Client: What chemical problem does this site on ferrous iron transport protein A from Rheinheimera pose for a nanobody?

Consultant: It combines a strand edge, whose backbone offers hydrogen bonds, with neighboring helices where greasy side chains lie close to charged ones. A binder has to displace water from both without leaving polar groups unpaired. The structures and binding effects discussed here all come from computational prediction, not measurement.

Client: The target sequence is: MKTLWDMPRGQTAEIAAITQTLPQQIQQRLFEMGFEPGRALTCVQRGPFSGPVVVTVADCVYSLEQAIAREIHIRSS

The starting nanobody is: QWQLVESGGGLVQAGGSLRLSCTASGFSGTPNYMGWYRQTAGNEREWVALINNGLKPSYADSVKGRFTISRDNAKNTVYLQMNSLKPEDTAVYYCTAEFRIPGLGTSRLYWGQGTPVTVSS

In silico complex, binder last:
Amino acid sequence: MKTLWDMPRGQTAEIAAITQTLPQQIQQRLFEMGFEPGRALTCVQRGPFSGPVVVTVADCVYSLEQAIAREIHIRSS
Amino acid sequence: QWQLVESGGGLVQAGGSLRLSCTASGFSGTPNYMGWYRQTAGNEREWVALINNGLKPSYADSVKGRFTISRDNAKNTVYLQMNSLKPEDTAVYYCTAEFRIPGLGTSRLYWGQGTPVTVSS
Repeated sequence: MKTLWDMPRGQTAEIAAITQTLPQQIQQRLFEMGFEPGRALTCVQRGPFSGPVVVTVADCVYSLEQAIAREIHIRSS
Repeated sequence: QWQLVESGGGLVQAGGSLRLSCTASGFSGTPNYMGWYRQTAGNEREWVALINNGLKPSYADSVKGRFTISRDNAKNTVYLQMNSLKPEDTAVYYCTAEFRIPGLGTSRLYWGQGTPVTVSS
């Protein structure tokens, strides 16, 4: 199972799960932002080695650090 | 409702210059970053330059030394001075504003409508 951090630029995927390793408050916040199972998302940009990943989800654009993006599991569509 | 309004795009000869500007309005607060992405036909958007609210700029390697980003926090306006333009700089240039989400390692990013830049050889 791949994570959002592993998405190639320009790809669309479906969220499979958010892992329980993230603090509960962060999990709830991500859910409120639209990061929930079944939701489609698209990777717009991959940053440099320390840069965040930029994605669209629920008509919003977010820049996610590796620590967050690696905990969002995706499935290819 | 929020707006990002770009201006300054157009047609220019290789070696020429253009100055892009973008004003943010309707946002609550000051963006942590403002900047520019660009998109060529058939490709995804790519980072060009960003400047934080402390006025520290960062540039993609492909434009470093040729482009200069600056920002007026009082006007919520970002500028991109593009010098020594090359045909490969031809793209739609999108203004961006990025707001940090408190308590989370992420940011909300907003895009403008884009301003086309064409550099002829």

Numbering each chain sequentially, with no antibody scheme, how do they meet?

Consultant: The binder's CDR3 loop runs along the strand, with G105, S107 and L109 forming backbone hydrogen bonds to target E65, S63 and V61. Binder I101 and L104 lean against target M33. From the framework, Y37 meets target Q45, W111 covers target V44 and V61, and E44 and R45 hydrogen-bond through their backbones to target R9.

Client: How does the binder mutant E98A/R108G fare?

Consultant: E98 only grazes target S63, while R108 lies against target C60 and Y62. The pair is predicted to destabilize the complex, and no reliable pose emerges. Removing the arginine's packing may contribute, but the two effects are not separated.

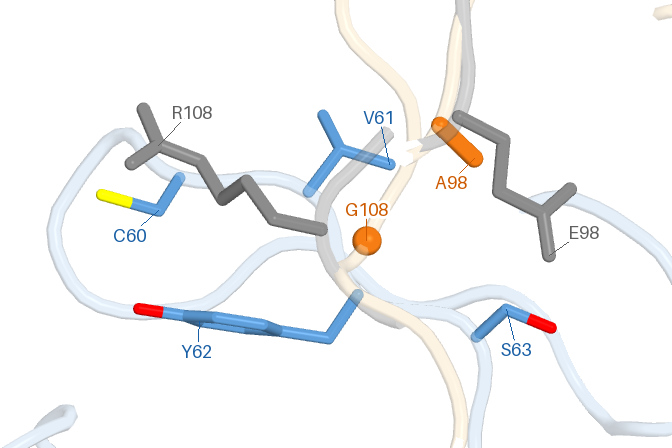
R108G/E98A laid onto the earlier pose, with old side chains gray, new ones orange, and target C60, V61, Y62 and S63 blue. Here and below, any dashes link polar atoms that lie close in one sampled model; a bond that most other predictions lack is treated as absent in the text.

Client: What about G105H/R108W?

Consultant: G105 pairs with the backbone of target E65, and R108 covers target C60 and Y62. This mutant is expected to reduce affinity relative to the start. Its placement is uncertain, so poor accommodation of the bulky rings is only a guess.

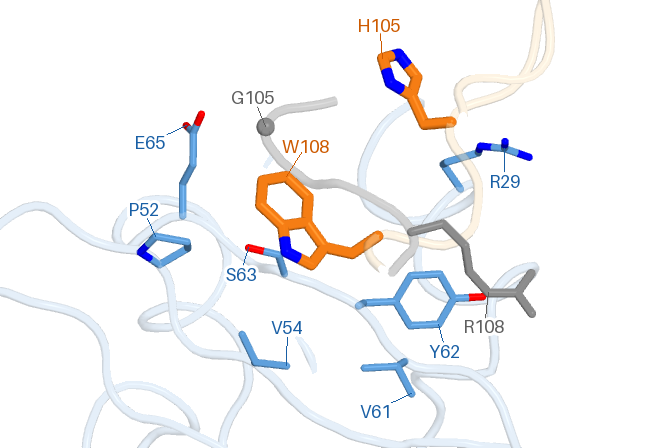
R108W/G105H laid onto the earlier pose, near target V61, Y62, S63 and E65.

Client: And E98H/L109I?

Consultant: E98 sits at the fringe of target S63, and L109 both touches target V61 and bonds to its backbone. Together the changes are predicted to be damaging. Without a dependable pose, this mutant alone cannot show which is responsible.

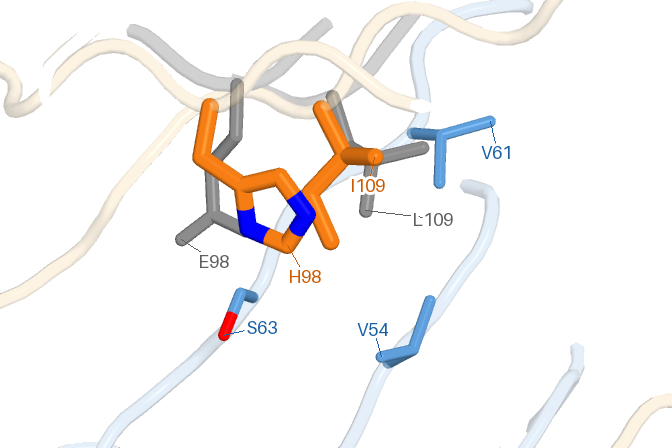
L109I/E98H beside target V54, V61 and S63.

Client: What happens with T106F/S107A?

Consultant: T106 rests on target L64 and I68, while S107 pairs with the backbone of target S63. The prediction is a less stable complex, so the start remains the best design so far. No clear binding arrangement emerges; the ring may fit poorly, or losing the serine may matter.

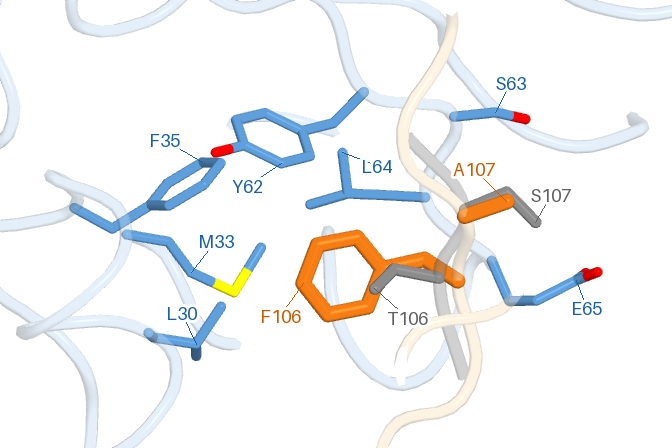
T106F/S107A near target L30, M33, F35, Y62, S63 and L64.

Client: How about Y33I/L109I?

Consultant: Binder Y33, in CDR1, has no lasting target contact, and L109 lies on target V61. This combination is predicted to stabilize the complex and becomes the best design so far. I109 keeps the backbone bond and now packs against target V54 and S63 as well as V61, while binder I33 stays out of contact. Isoleucine's branched side chain favors strands, which plausibly helps. Still, L109I also appears in a losing pair, so it cannot take sole credit.

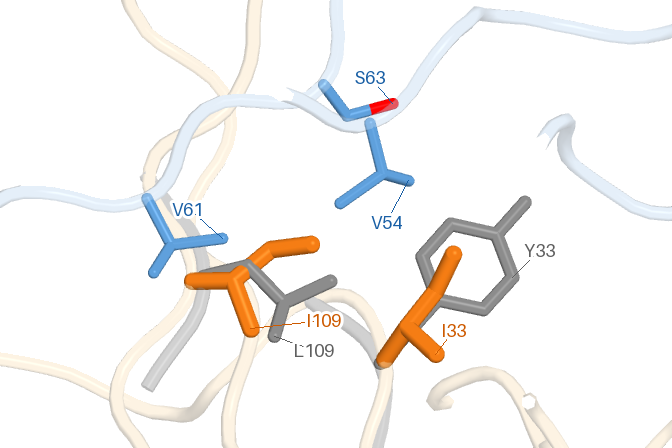
L109I/Y33I with target V54, V61 and S63.

Client: With those carried forward, what does L50I/R108L do?

Consultant: L50, in CDR2, touches target P48, and R108 meets target C60 and Y62. Affinity is expected to fall sharply. The binder cannot be placed with confidence, so contacts do not explain the loss.

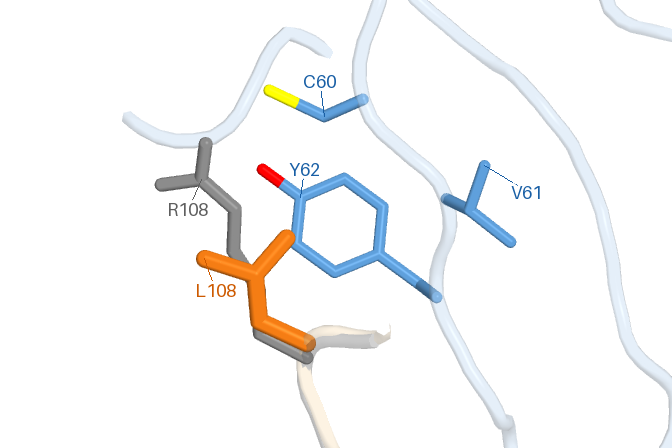
R108L beside target C60, V61 and Y62.

Client: And S107T alone?

Consultant: S107 holds target S63 backbone to backbone. Adding this methyl group is predicted to be damaging, and leaves the pose unresolved. Branching right beside the backbone may be awkward here, although threonine generally suits strands.

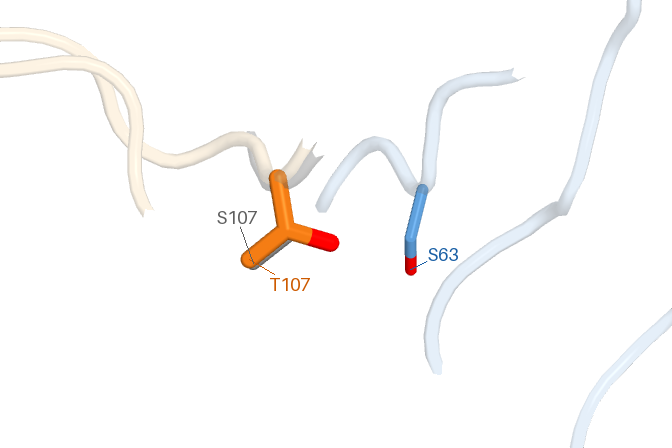
S107T next to target S63.

Client: What about G105R?

Consultant: G105 contributes just its backbone bond to target E65. The change is expected to enhance affinity greatly, and it joins the best design so far. R105 preserves that bond, lies along target E65, A67 and I68, and forms a salt bridge with E65. Arginine probably suits the spot because its hydrocarbon stem covers surface while its tip matches the acid.

Other binder contacts shift too. L104 gains target R29 and L30, T106 trades target L64 and I68 for Y62, and W47 leaves target P48.

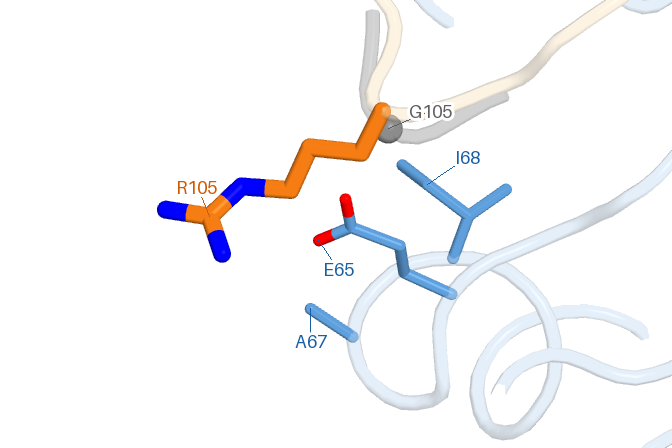
G105R with target E65, A67 and I68.

Client: From there, how does L104Y/I109Q compare?

Consultant: L104 nestles among target I26, R29, L30 and M33, and I109 covers target V54, V61 and S63. The mutant is predicted to destabilize the complex severely, with no trustworthy pose. Both changes bring polar groups to largely greasy surfaces, a plausible cost at either position.

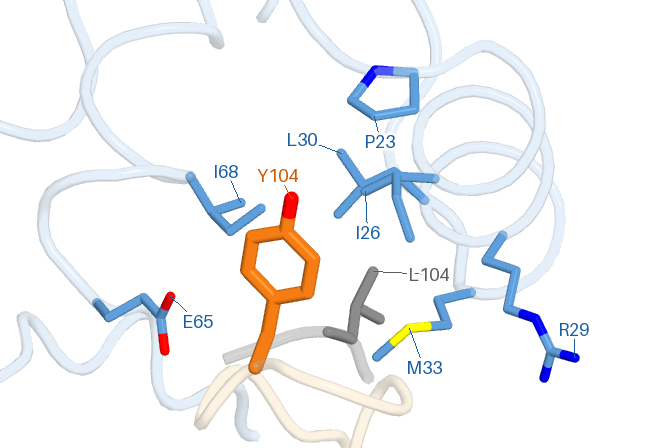
L104Y near target I26, R29, L30 and M33.

Client: And G103R/R108N?

Consultant: G103 brushes target I26, while R108 rests on target C60 and Y62. These changes are predicted to be very damaging. The geometry is unsettled, but asparagine may be too short to replace the arginine, and the glycine's flexibility cannot be assumed to be the issue.

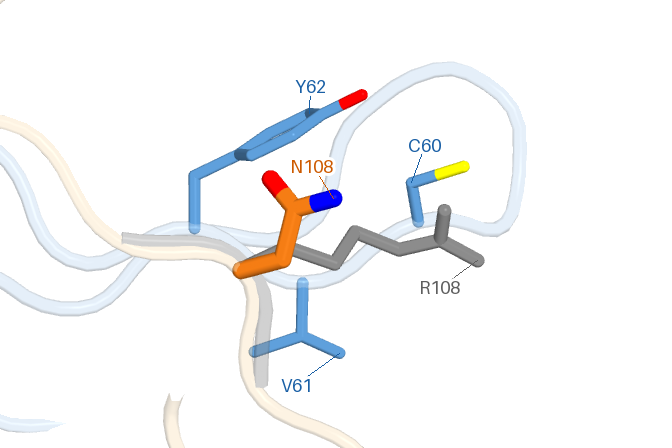
R108N beside target C60, V61 and Y62.

Client: What comes of R105Y/S107Q?

Consultant: R105 has its salt bridge to target E65 and touches target A67 and I68; S107 bonds to target S63. A large drop in affinity is expected. There is no firm pose to inspect, though tyrosine cannot supply the charge pairing, which may be part of the reason.

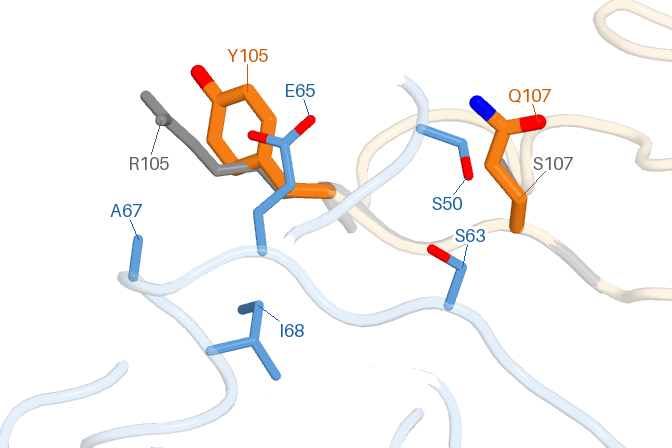
R105Y/S107Q near target S63, E65, A67 and I68.

Client: How about L104M/T106M?

Consultant: L104 contacts target I26, R29, L30 and M33, whereas T106 touches only target Y62. The pair is predicted to be advantageous, and both changes enter the best design so far. M104 retains target I26, R29 and L30, while M106 reaches target L30, M33, F35, Y62 and L64. Binder Y37 and W47 regain target Q45 and P48, respectively, and binder I101 loses target M33.

A long, flexible side chain at 106 seems to fill the hydrophobic space between helix and strand better than threonine, although neither change is assessed alone.

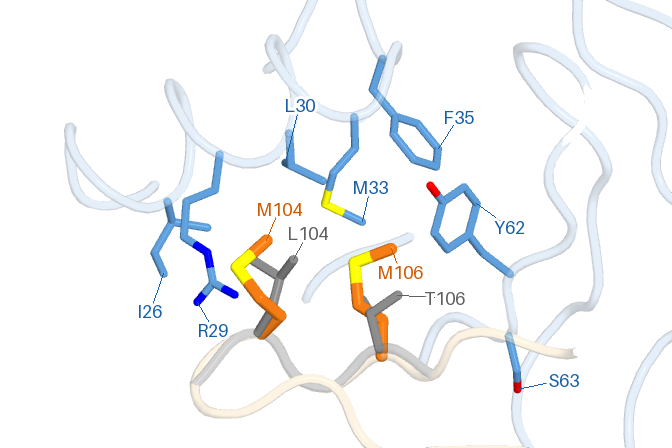
T106M/L104M among target I26, R29, L30, M33, F35 and Y62.

Client: What does S107R do on that background?

Consultant: S107 still makes its backbone bond to target S63. Arginine is predicted to be tolerated, with essentially no difference, so serine stays. R107 adds packing and another hydrogen bond to target S63, and M106 picks up target I68. However, binder Y37 loses target Q45, and binder R45 loses its bond to target R9. Gains and losses may cancel. Size alone evidently does not explain the earlier threonine result.

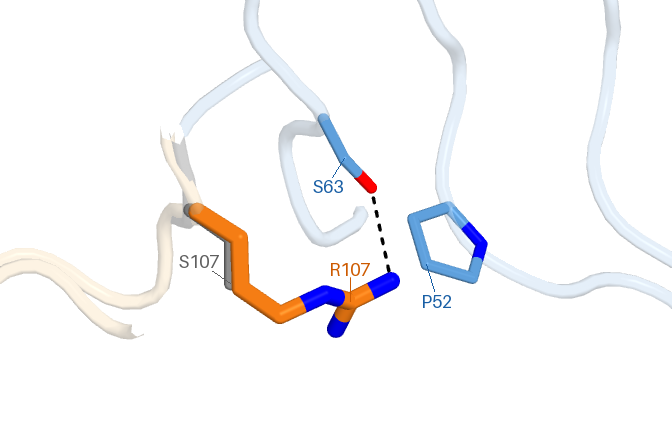
S107R with target P52 and S63.

Client: And R108I/I109V?

Consultant: R108 lies across target C60 and Y62, and I109 across target V54, V61 and S63. Shortening both is expected to reduce affinity. I108 touches only target Y62; V109 keeps the backbone bond and meets target V61 and Y62, but no longer V54 or S63. Lost reach at either position could account for it.

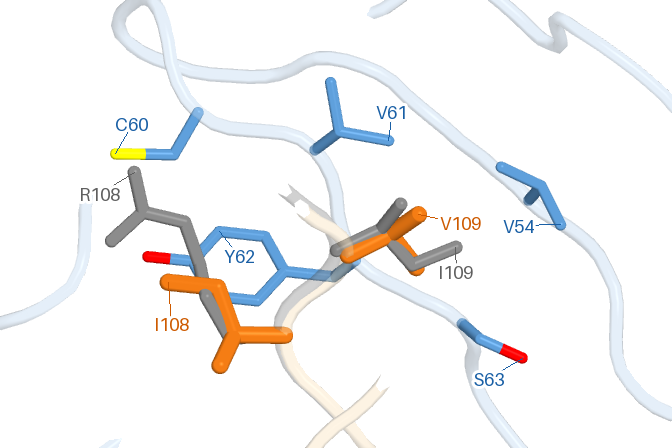
I109V/R108I beside target V54, C60, V61, Y62 and S63.

Client: What about M106F?

Consultant: M106 sits among target L30, M33, F35, Y62 and L64. Strong destabilization of the complex is predicted. F106 keeps target L30, M33 and L64 and adds I68, but loses F35 and Y62. Binder M104 also comes off target L30, while I101 regains target M33. The rigid ring probably cannot follow the contours that methionine does, so being hydrophobic is not enough.

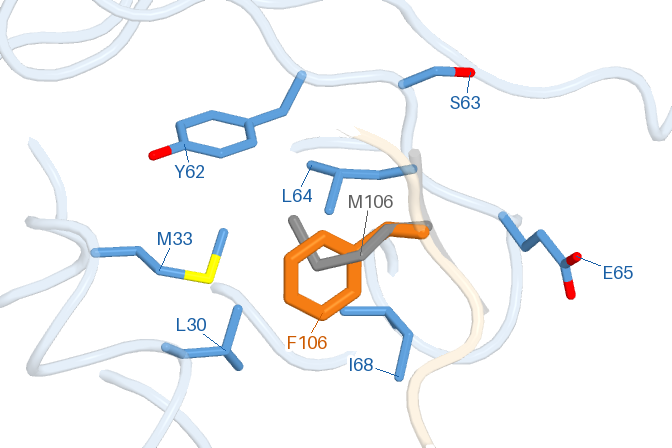
M106F near target L30, M33, Y62, L64 and I68.

Client: How does S107F/R108P fare?

Consultant: S107 pairs with target S63, and R108 leans on target C60 and Y62. This mutant is predicted to be highly damaging and yields no credible pose. Proline lacks an amide hydrogen and constrains the backbone, so it may distort the paired strand, though phenylalanine could contribute.

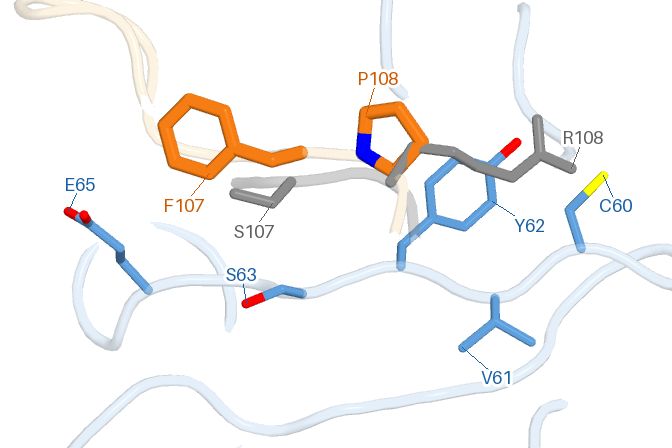
S107F/R108P alongside target C60, V61, Y62 and S63.

Client: And R108M by itself?

Consultant: R108's partners are target C60 and Y62, and replacing it is expected to lower affinity. M108 touches the same residues, while binder Y37 loses target Q45. The local contacts do not explain the result, but it suggests that arginine offers something beyond a long chain, perhaps through its charged, flat tip.

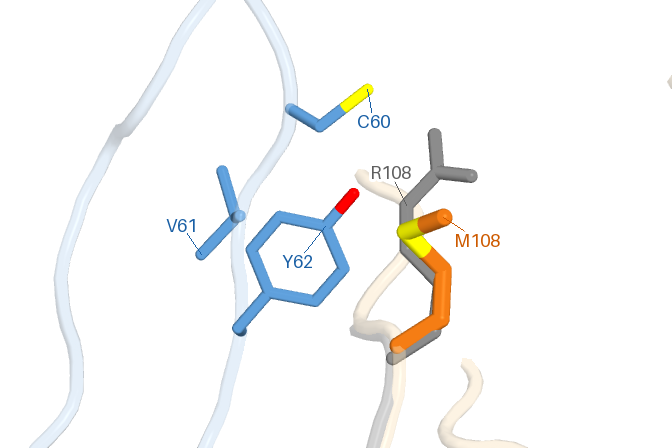
R108M beside target C60, V61 and Y62.

Client: What happens with G103Y?

Consultant: G103 makes only glancing contact with target I26. Predicted affinity is about unchanged, and glycine is retained. Y103 hardly reaches that residue either, so the ring apparently finds little to gain or disturb.

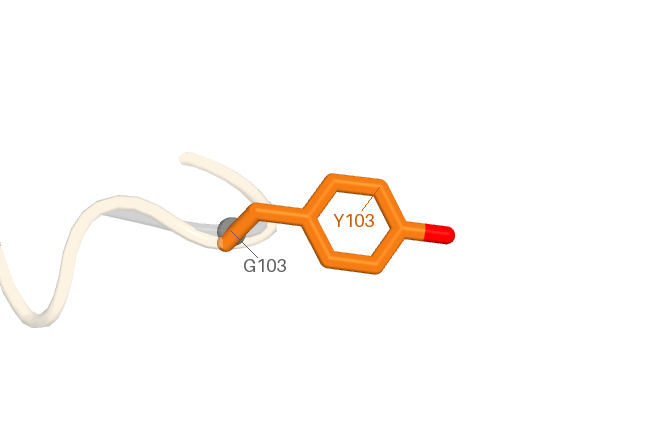
G103Y, with no target residue close enough to be drawn.

Client: And P102Y/R108M?

Consultant: P102 skims target R29, and R108 covers target C60 and Y62. The combination is predicted to destabilize the complex relative to the best design so far. Y102 makes a backbone hydrogen bond to target R29, and M108 keeps the arginine's partners. Since R108M is unfavorable alone, the added bond seemingly fails to make up for it.

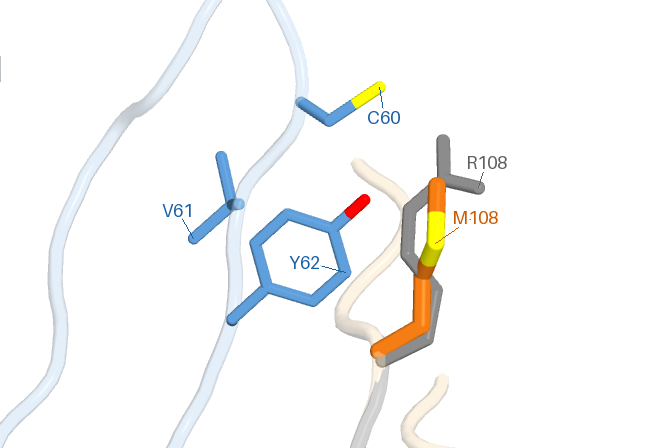
R108M in the double mutant, with target C60, V61 and Y62.

Client: Which design comes out best overall?

Consultant: The one carrying Y33I/L104M/G105R/T106M/L109I. It is expected to have much higher affinity than the start, and its interface is modelled with confidence.

Its sequence is: QWQLVESGGGLVQAGGSLRLSCTASGFSGTPNIMGWYRQTAGNEREWVALINNGLKPSYADSVKGRFTISRDNAKNTVYLQMNSLKPEDTAVYYCTAEFRIPGMRMSRIYWGQGTPVTVSS

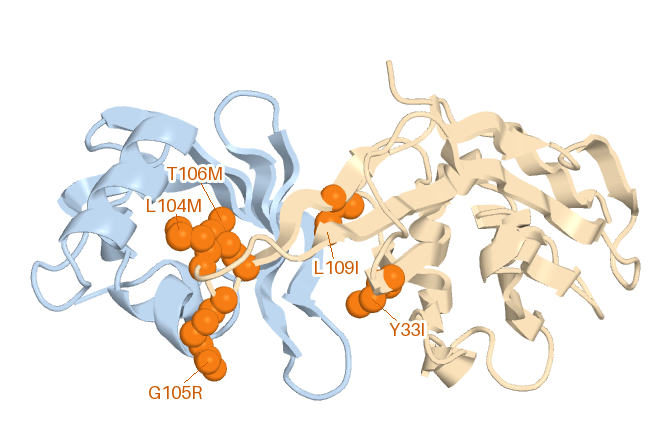
The whole final complex, with the target pale blue, the binder pale orange, and side chains that differ from the start as orange spheres.

Client: So what does this target want from a binder?

Consultant: The predictions favor a CDR3 whose backbone at 105, 107 and 109 pairs with target E65, S63 and V61, supported by framework contacts to target R9, Q45, P48 and V61. The clearest single gain is arginine at binder 105, opposite target E65, which also forms a salt bridge with binder R100 in the final model.

They also favor flexible hydrophobic side chains at binder 104 and 106, with methionine at 106 reaching between the target's helix and strand. Isoleucine suits binder 109, over target V54 and V61, though the gains at these three positions come from paired changes. Binder 108 does best as arginine against target C60 and Y62, while 107 accepts serine or arginine and 103 accepts glycine or tyrosine.

The predictions argue against phenylalanine at binder 106, threonine at 107, and replacing R108, even with a side chain that keeps its contacts. More tentatively, because the evidence comes from double mutants, they disfavor polar groups at binder 104 and 109, loss of the positive charge at 105, and proline within the paired strand.